# Substitutions in an antibody Fv against an actinomycete carrier domain

Target, a carrier domain-containing protein from Actinomycetes (possibly one domain of it): MDHDEALEKVKESILRVVPDADFTRLSPDEPLRETLDIDSMDFLGIVEVLIERTGLRIDEDDYPHLATLSSSADFLVTHGA

Starting Fv: VH: QVQLQESGPGLVKPSETLSLTCTVSGFSSTSSGAHWVRQAPGKGLEWLGVIISNGIKYYNTPFTSRLTISVDTSKNQFSLKLSSVTAADTAVYYCARLHHGRQAHWGQGTLVTVSS VL: EIVLTQSPDFQSVTPKEKVTITCRASQSVRRFLHWYQQKPDQSPKLLIKHASQSMSGIPSRFSGSGSGTDFTLTINSLEAEDAATYYCQQSYDLDQTFGQGTKLEIK

Computed backbone of the complex, before any changes:
């Protein structure tokens, strides 16, 4: 999976939990949770969708890698999703 | 519409295990998890933990050794077990969907009294 | 653990008065602070989410403000039905926490 495919998968996973998320005002390197007004419960929901869609193990130690759209896509590419 | 309803015994003896179920409708336990919150008589709300839809659980730190939260997806039910109870565990127990879509839904609560 | 401290713990109020309840967080929770109303023998009811966003069906006399560590719930013209206990709650951390509660009674 290339970075652009991973990026779209991340956006789709966010939309499953936050259907009104607006990515047109979010650059890929901006803080995802702060910009989209995502609290800890929403974030857990997004992690749930990512695990379901990718089969990856995502632990609390991995959460810092999910801080932006770009870093989340990098995480998926690096771990063979 | 989303509904949650707690059920279980109203009385539990000290040192035994408190066991509750939360039956949900209007959403699938495979798509959303549930929180447990309790309230001792005359006291405030205390968050106990959450189980998310894939079965991963997060417990409030003081309860990690005594608390088990689980889900039975075939019955659309969440469960709570609290072991080694004392009078301090007497409370109204709520299950709640503190949902990622910005709505909050609470069960009506069930009183559990820990007494000899 | 993020501690939420409400003030006051208790207030006896006259109808039509303006009531202000505060919630102070031990560290920044940004805007992830919510206000609940709980009437006797009832489940908590979410009034305000994300500091200032009123839930559907909540009377306009309720409003919330603040961010970071200092938050306020305001009831502009108290009605008798507003006698209840009010809790703030933060969802910034996975370990959800509630304030200790503020009980409002009618004189």
């Amino acid at each position: 999976m290339d970075h652009d495919e991973a990026l779209e998968k991340v956006k789709e996973s966010i939309l499953r939990v936050v259907p009104d998320a607006d990515f047109t005002r979010l650059s890929p390197d901006e803080p995802l949770r702060e910009t989209l007004d995502i609290d800890s419960m929403d974030f857990l929901g997004i992690v749930e969708v990512l695990i379901e869609r990718t089969g990856l193990r995502i632990d609390e130690d991995d959460y810092p890698h999910l801080a932006t759209l770009s870093s989340s896509a990098d995480f998926l590419v690096t771990h063979g999703a | 519409q989303v509904q949650l309803q707690e059920s279980g015994p109203g009385l539990v003896k000290p040192s035994e295990t408190l066991s509750l179920t939360c039956t949900v409708s209007g959403f699938s336990s495979t798509s959303s998890g549930a929180h447990w919150v309790r309230q001792a008589p005359g006291k405030g709300l205390e968050w106990l933990g959450v189980i998310i839809s894939n079965g991963i659980k997060y417990y409030n730190t003081p309860f990690t050794s005594r608390l088990t939260i689980s889900v039975d997806t075939s019955k659309n039910q969440f469960s709570l077990k609290l072991s080694s109870v004392t009078a301090a565990d007497t409370a109204v127990y709520y299950c709640a969907r503190l949902h990622h879509g910005r709505q909050a839904h609470w069960g009506q609560g069930t009183l559990v009294t820990v007494s000899s | 653990e993020i501690v939420l401290t409400q003030s006051p713990d208790f207030q006896s109020v006259t109808p039509k008065e303006k009531v202000t309840i505060t919630c102070r967080a031990s560290q920044s929770v940004r805007r992830f602070l919510h206000w609940y109303q709980q009437k006797p023998d009832q489940s908590p009811k979410l009034l305000i989410k994300h500091a200032s966003q009123s839930m559907s069906g909540i009377p306009s006399r309720f409003s919330g403000s603040g961010s970071g560590t200092d938050f306020t719930l305001t009831i502009n013209s108290l009605e008798a039905e507003d006698a209840a206990t009010y809790y703030c709650q933060q969802s910034y951390d996975l370990d959800q926490t509630f304030g200790q509660g503020t009980k409002l009674e009618i004189k």

Binder residues are labelled heavy or light, and unlabelled residues belong to the target. Numbering runs sequentially along each chain. All structures and binding outcomes were computed predictions, not experimental measurements.

The site combined hydrophobic helical residues, including M41 and L44, with several acidic side chains. The light chain met E34, the D37–D39 loop and S40, while the heavy chain reached from M41 to E48 and E60.

## 1. Heavy S32L

Heavy S32, in CDR-H1, had no stable target contact. The predicted effect of leucine was neutral. It only grazed E48, apparently adding little interface, and the parent was retained.

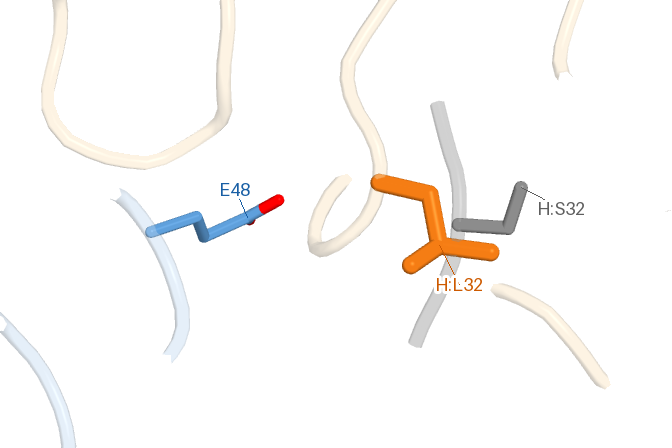
Heavy S32L near E48, with the old side chain gray, the new one orange and target residues blue. Each close-up shows one of several predicted models, with close polar atoms joined by dashes; the text follows the consensus of the predictions, so the two can differ.

## 2. Light D93Q

Light D93, in CDR-L3, hydrogen-bonded to S40 through its backbone. When glutamine was introduced, predicted binding was essentially unchanged. Light Q93 made only marginal contact with S40 and was not adopted.

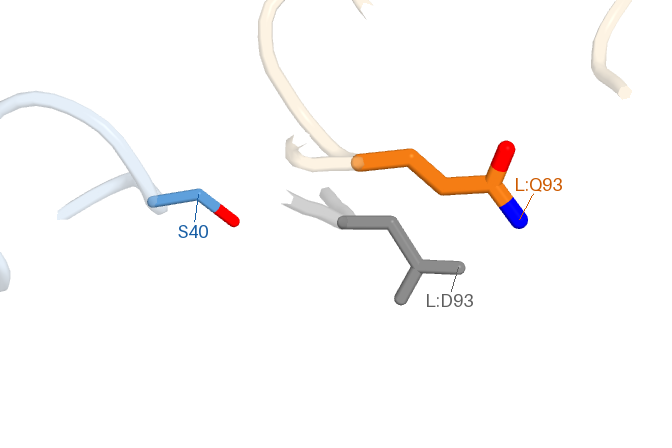
Light D93Q beside target S40.

## 3. Light R30K

Light R30, in CDR-L1, lay against E34 and hydrogen-bonded to its backbone. Lysine made little difference to modelled binding and was not kept. It formed a salt bridge with E34, suggesting that another cation could serve beside this acidic patch.

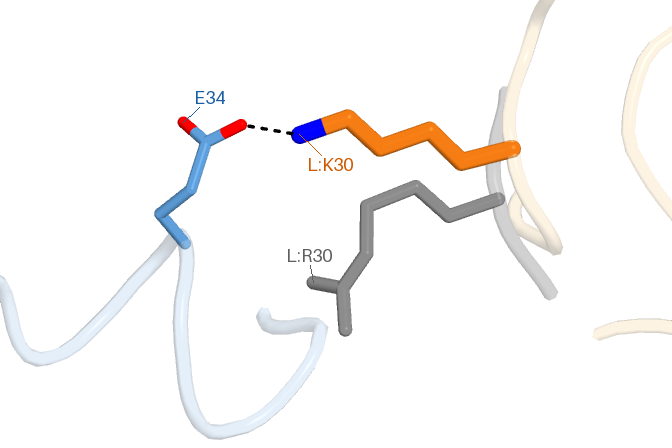
Light R30K and target E34, with the parent superimposed on the new pose.

## 4. Heavy N54A

Heavy N54, in CDR-H2, brushed E48 and I51. Predicted affinity after the change to alanine was about the same, and the parent stood. Alanine had no persistent contact, implying that asparagine had contributed little.

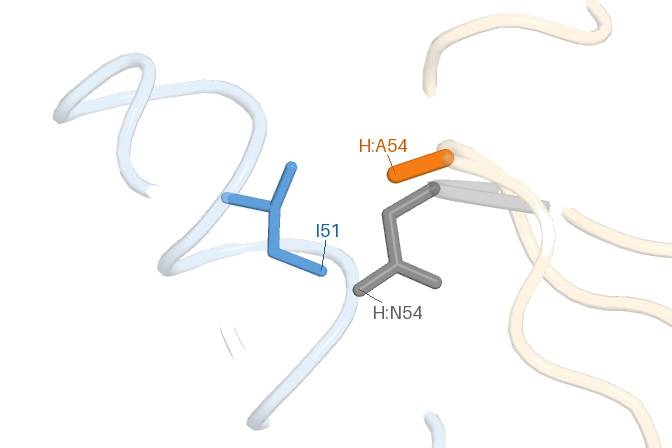
Heavy N54A and target I51, with the parent superimposed on the new pose.

## 5. Light S91F

Light S91, in CDR-L3, lay against and hydrogen-bonded to D39, while its backbone bonded to S40. The phenylalanine variant was a predicted step backward and was dropped. It could not be placed reliably on the target. The ring lacks serine's hydroxyl and may have been too bulky.

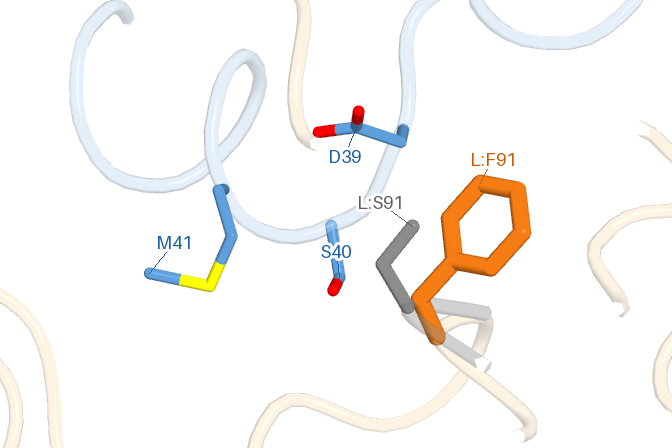
Light S91F with target D39, S40 and M41.

## 6. Light H50T

Light H50, in CDR-L2, hydrogen-bonded to D37. The computed result for threonine was neutral, and the parent was retained. No stable contact replaced the bond, which therefore seemed dispensable.

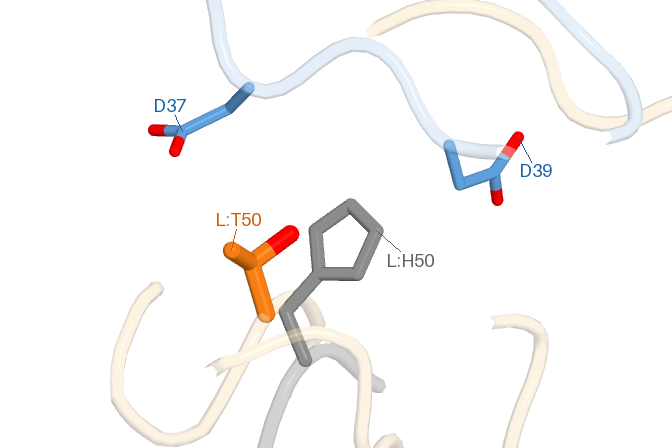
Light H50T near target D37 and D39.

## 7. Heavy N54R

Heavy N54 had only glancing contact with E48 and I51. When arginine was introduced, predicted binding improved greatly, and this variant became the parent.

Heavy R54 packed against E52 in a shifted pose. Heavy I56 now met I51, and heavy K57 lay against E60 and bonded to Y63 through its backbone, while heavy Y58 left L44. A long cation probably suited the acidic helix face bearing E48 and E52, and the shift may have helped by engaging more of CDR-H2.

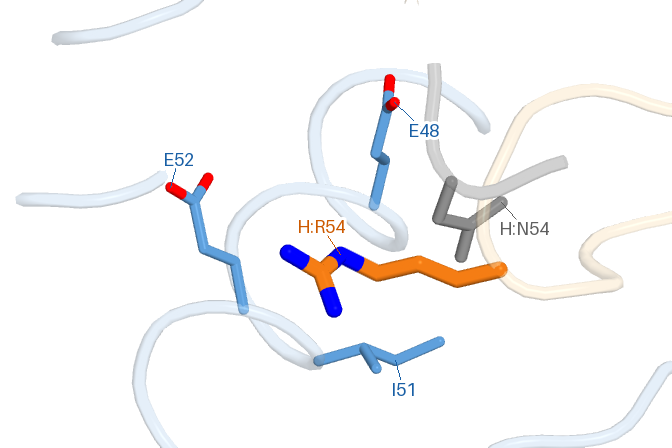
Heavy N54R with target E48, I51 and E52.

## 8. Light L94H

Light L94, in CDR-L3, rested against S40 and L44. Histidine severely impaired predicted binding and was rejected. No reliable pose emerged, but a polar, rigid ring plausibly fitted this largely hydrophobic surface less well than leucine.

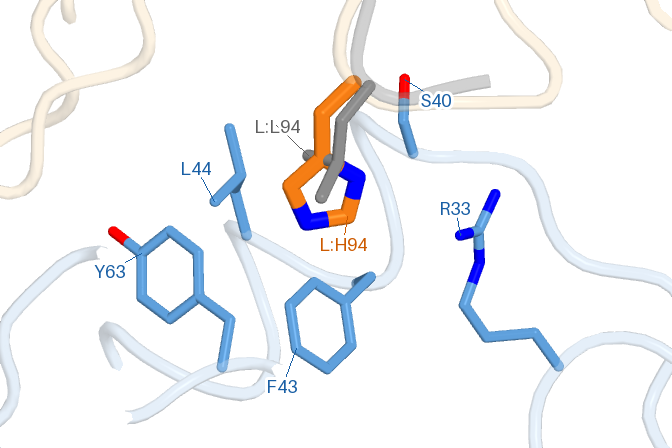
Light L94H superimposed on the parent's pose, with target R33, S40, F43, L44 and Y63.

## 9. Light S91Y

Light S91 hydrogen-bonded to D39 and, through its backbone, to S40. Predicted affinity with tyrosine was reduced, so serine stayed.

Tyrosine kept the S40 bonds but merely packed against D39. Heavy K57 lost E60 and Y63, although heavy R54 gained contacts with E48 and heavy Y58 with E60. As with phenylalanine, a large ring apparently could not replace a small hydrogen-bond donor.

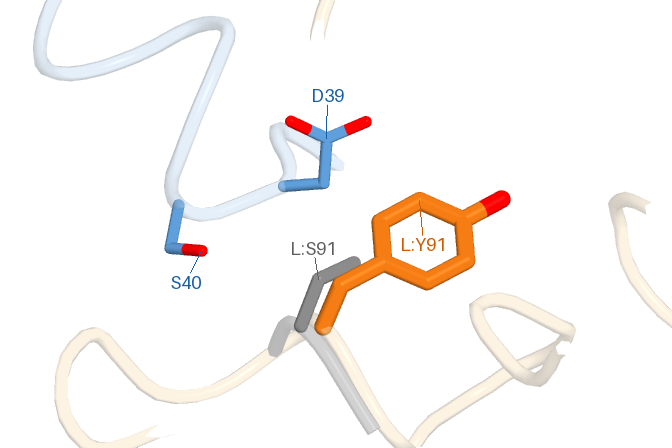
Light S91Y beside target D39 and S40.

## 10. Light R30L

In this parent, light R30 formed a salt bridge with D37 in addition to its E34 contacts. The prediction for leucine was a large loss, and the variant was discarded.

Leucine still lay against E34 but made neither polar interaction. Heavy K57 lost E60 and Y63, heavy Y58 met E60, and light Y92 lost its backbone bond with S40. Since lysine had been tolerated, albeit in the earlier parent, positive charge probably mattered here.

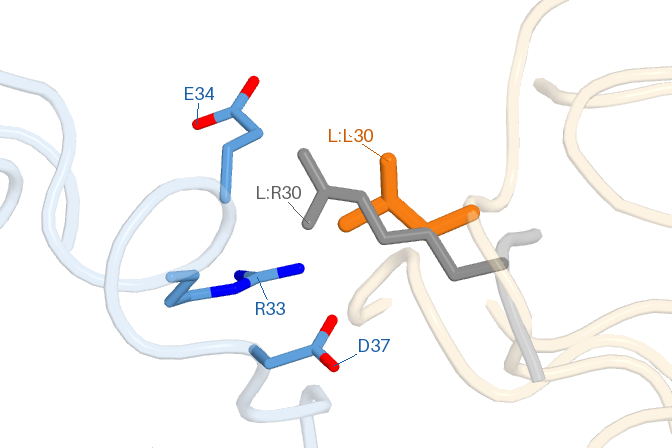
Light R30L with target R33, E34 and D37.

## 11. Heavy K57N

Heavy K57, in CDR-H2, lay against E60, and its backbone bonded to Y63. When asparagine replaced it, modelled binding weakened, so lysine was retained.

Asparagine only grazed both residues. Heavy Y58 gained contact with E60, while light Y92 lost its S40 bond. A shorter, neutral side chain was presumably a poorer partner for acidic E60.

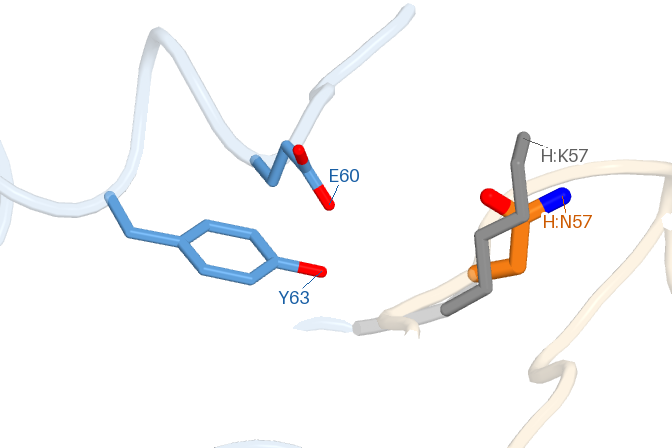
Heavy K57N near target E60 and Y63.

## 12. Light D93N

Light D93 bonded to S40 through its backbone. Asparagine sharply impaired predicted binding and was not kept.

The S40 bond survived, but the pose shifted, separating heavy I56 from I51 and heavy K57 from E60 and Y63. The local contacts did not explain this. Glutamine had removed the same charge without evident cost in the starting design, so charge alone was an insufficient explanation.

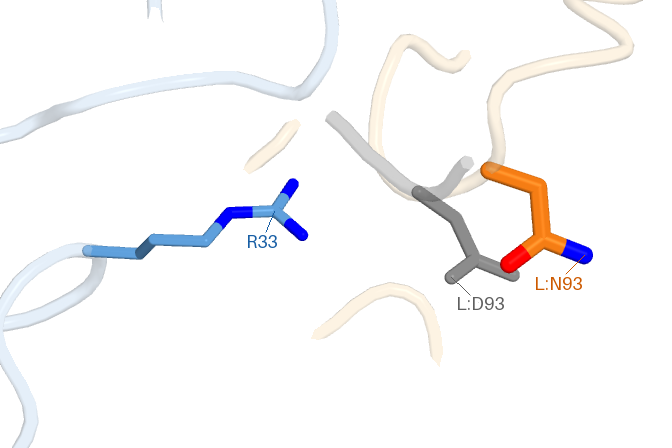
Light D93N with target R33.

## 13. Heavy K57A

Heavy K57 engaged E60 and Y63. Predicted affinity after truncation to alanine was greatly reduced, and the parent stood.

Alanine made no lasting contact, and the pose moved. Heavy I56 lost I51 and light Y92 lost its S40 bond, although light Q96 gained contacts with S40 and M41. Together with the asparagine result, this suggested that lysine helped hold the Fv's orientation.

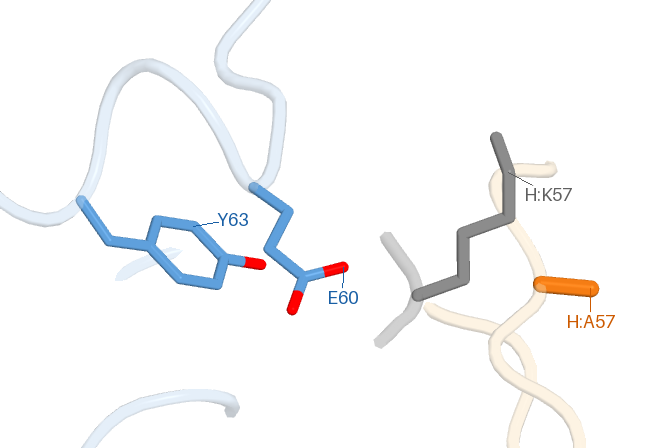
Heavy K57A near target E60 and Y63.

## 14. Heavy I56V

Heavy I56, in CDR-H2, packed against V47, E48 and I51. The valine variant was a predicted improvement and became the parent, retaining heavy R54.

Valine kept V47 and E48 but contacted L44 instead of I51. Being one carbon smaller, it may have seated more closely against the helix while preserving hydrophobic contact.

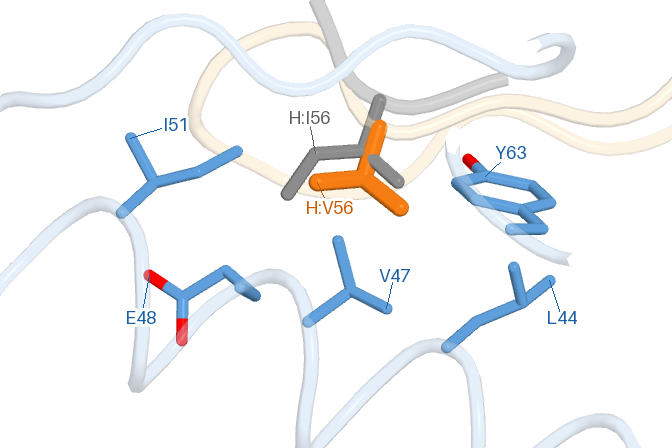
Heavy I56V with target L44, V47, E48, I51 and Y63.

## 15. Heavy Y58F

Heavy Y58, in CDR-H2, rested against Y63. The computed result for phenylalanine was a large loss, so tyrosine stayed.

The new ring touched L44 and E60 as well as Y63. However, heavy V50 lost M41, and heavy K57 lost the packing and salt bridge it made with E60 in this parent. Without its hydroxyl, the ring may have settled where it disturbed its neighbors.

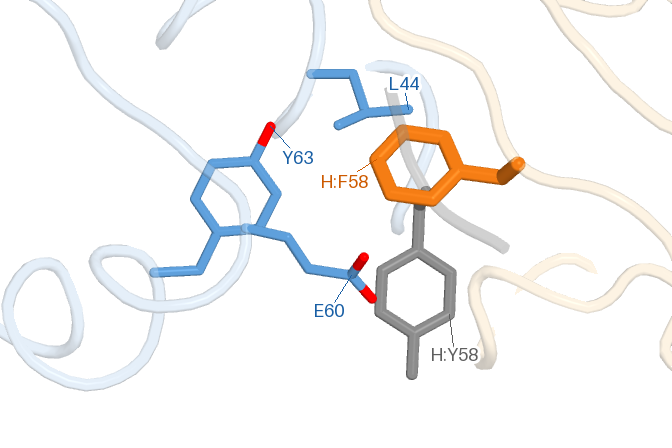
Heavy Y58F with target L44, E60 and Y63.

## 16. Light S91R

Light S91 still bonded to D39 and S40. When arginine was introduced, predicted binding weakened greatly, and the variant was rejected.

Arginine preserved the backbone bonds to S40 but lay against M41 instead of pairing with D39. Heavy L98 gained M41 and light H50 bonded to D39, while heavy S53 lost its E48 bond and heavy K57 lost E60. Bulk, shared with both aromatic replacements, probably outweighed any benefit of charge.

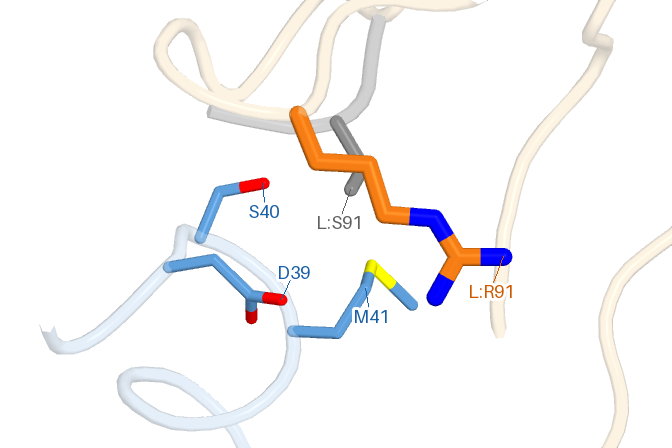
Light S91R with target D39, S40 and M41.

## 17. Heavy V50F

Heavy V50, in CDR-H2, packed against M41. The phenylalanine variant was a large predicted step backward and was dropped. Its pose was too uncertain to assign contacts, though the ring may have crowded the space occupied by M41.

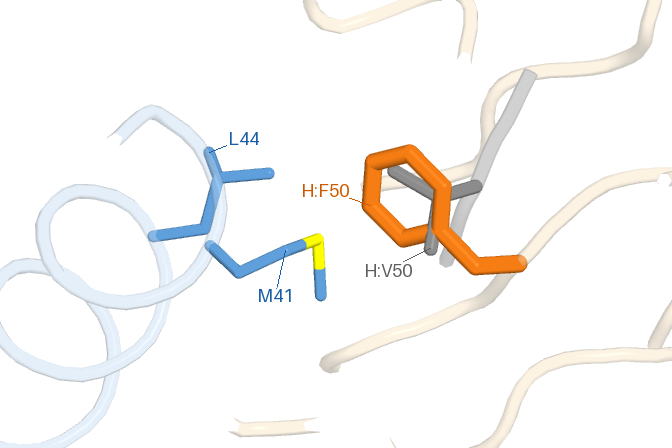
Heavy V50F near target M41 and L44.

## Final design and predicted preferences

The best design carried heavy N54R and heavy I56V. It was predicted to bind far better than the start, with moderate confidence in the modelled interface.

Final Fv: VH: QVQLQESGPGLVKPSETLSLTCTVSGFSSTSSGAHWVRQAPGKGLEWLGVIISRGVKYYNTPFTSRLTISVDTSKNQFSLKLSSVTAADTAVYYCARLHHGRQAHWGQGTLVTVSS VL: EIVLTQSPDFQSVTPKEKVTITCRASQSVRRFLHWYQQKPDQSPKLLIKHASQSMSGIPSRFSGSGSGTDFTLTINSLEAEDAATYYCQQSYDLDQTFGQGTKLEIK

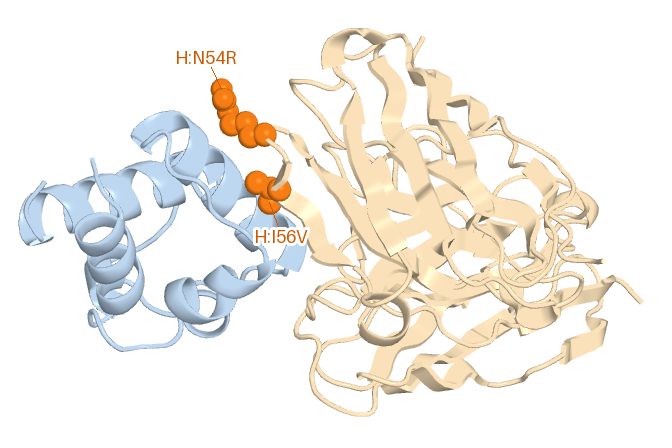
The final complex, with the target pale blue, the binder pale orange and the side chains of heavy R54 and heavy V56 as orange spheres.

The predictions favored long cations facing the target's acidic residues. In the final model, heavy R54 formed salt bridges with E48 and E52, heavy K57 with E60, and light R30 and light R31 with D37.

On the hydrophobic surface, they favored aliphatic side chains: heavy V50 against M41, and heavy V56 and light L94 around L44. Tyrosine was preferred at heavy 58, against Y63. Small, polar light S91 suited D39, while the CDR-L3 backbone held S40. Heavy H35, heavy I52, heavy S53 and light F32 also made contacts but, like light R31, were never varied.

The predictions disfavored bulk at light 91 or heavy 50, histidine at light 94, and neutral replacements at light 30 or heavy 57. Even the conservative light D93N and heavy Y58F substitutions were costly. Weaker variants repeatedly lost the contact between heavy K57 and E60, including after distant substitutions, so the predictions favored preserving the whole interface over adding local contacts.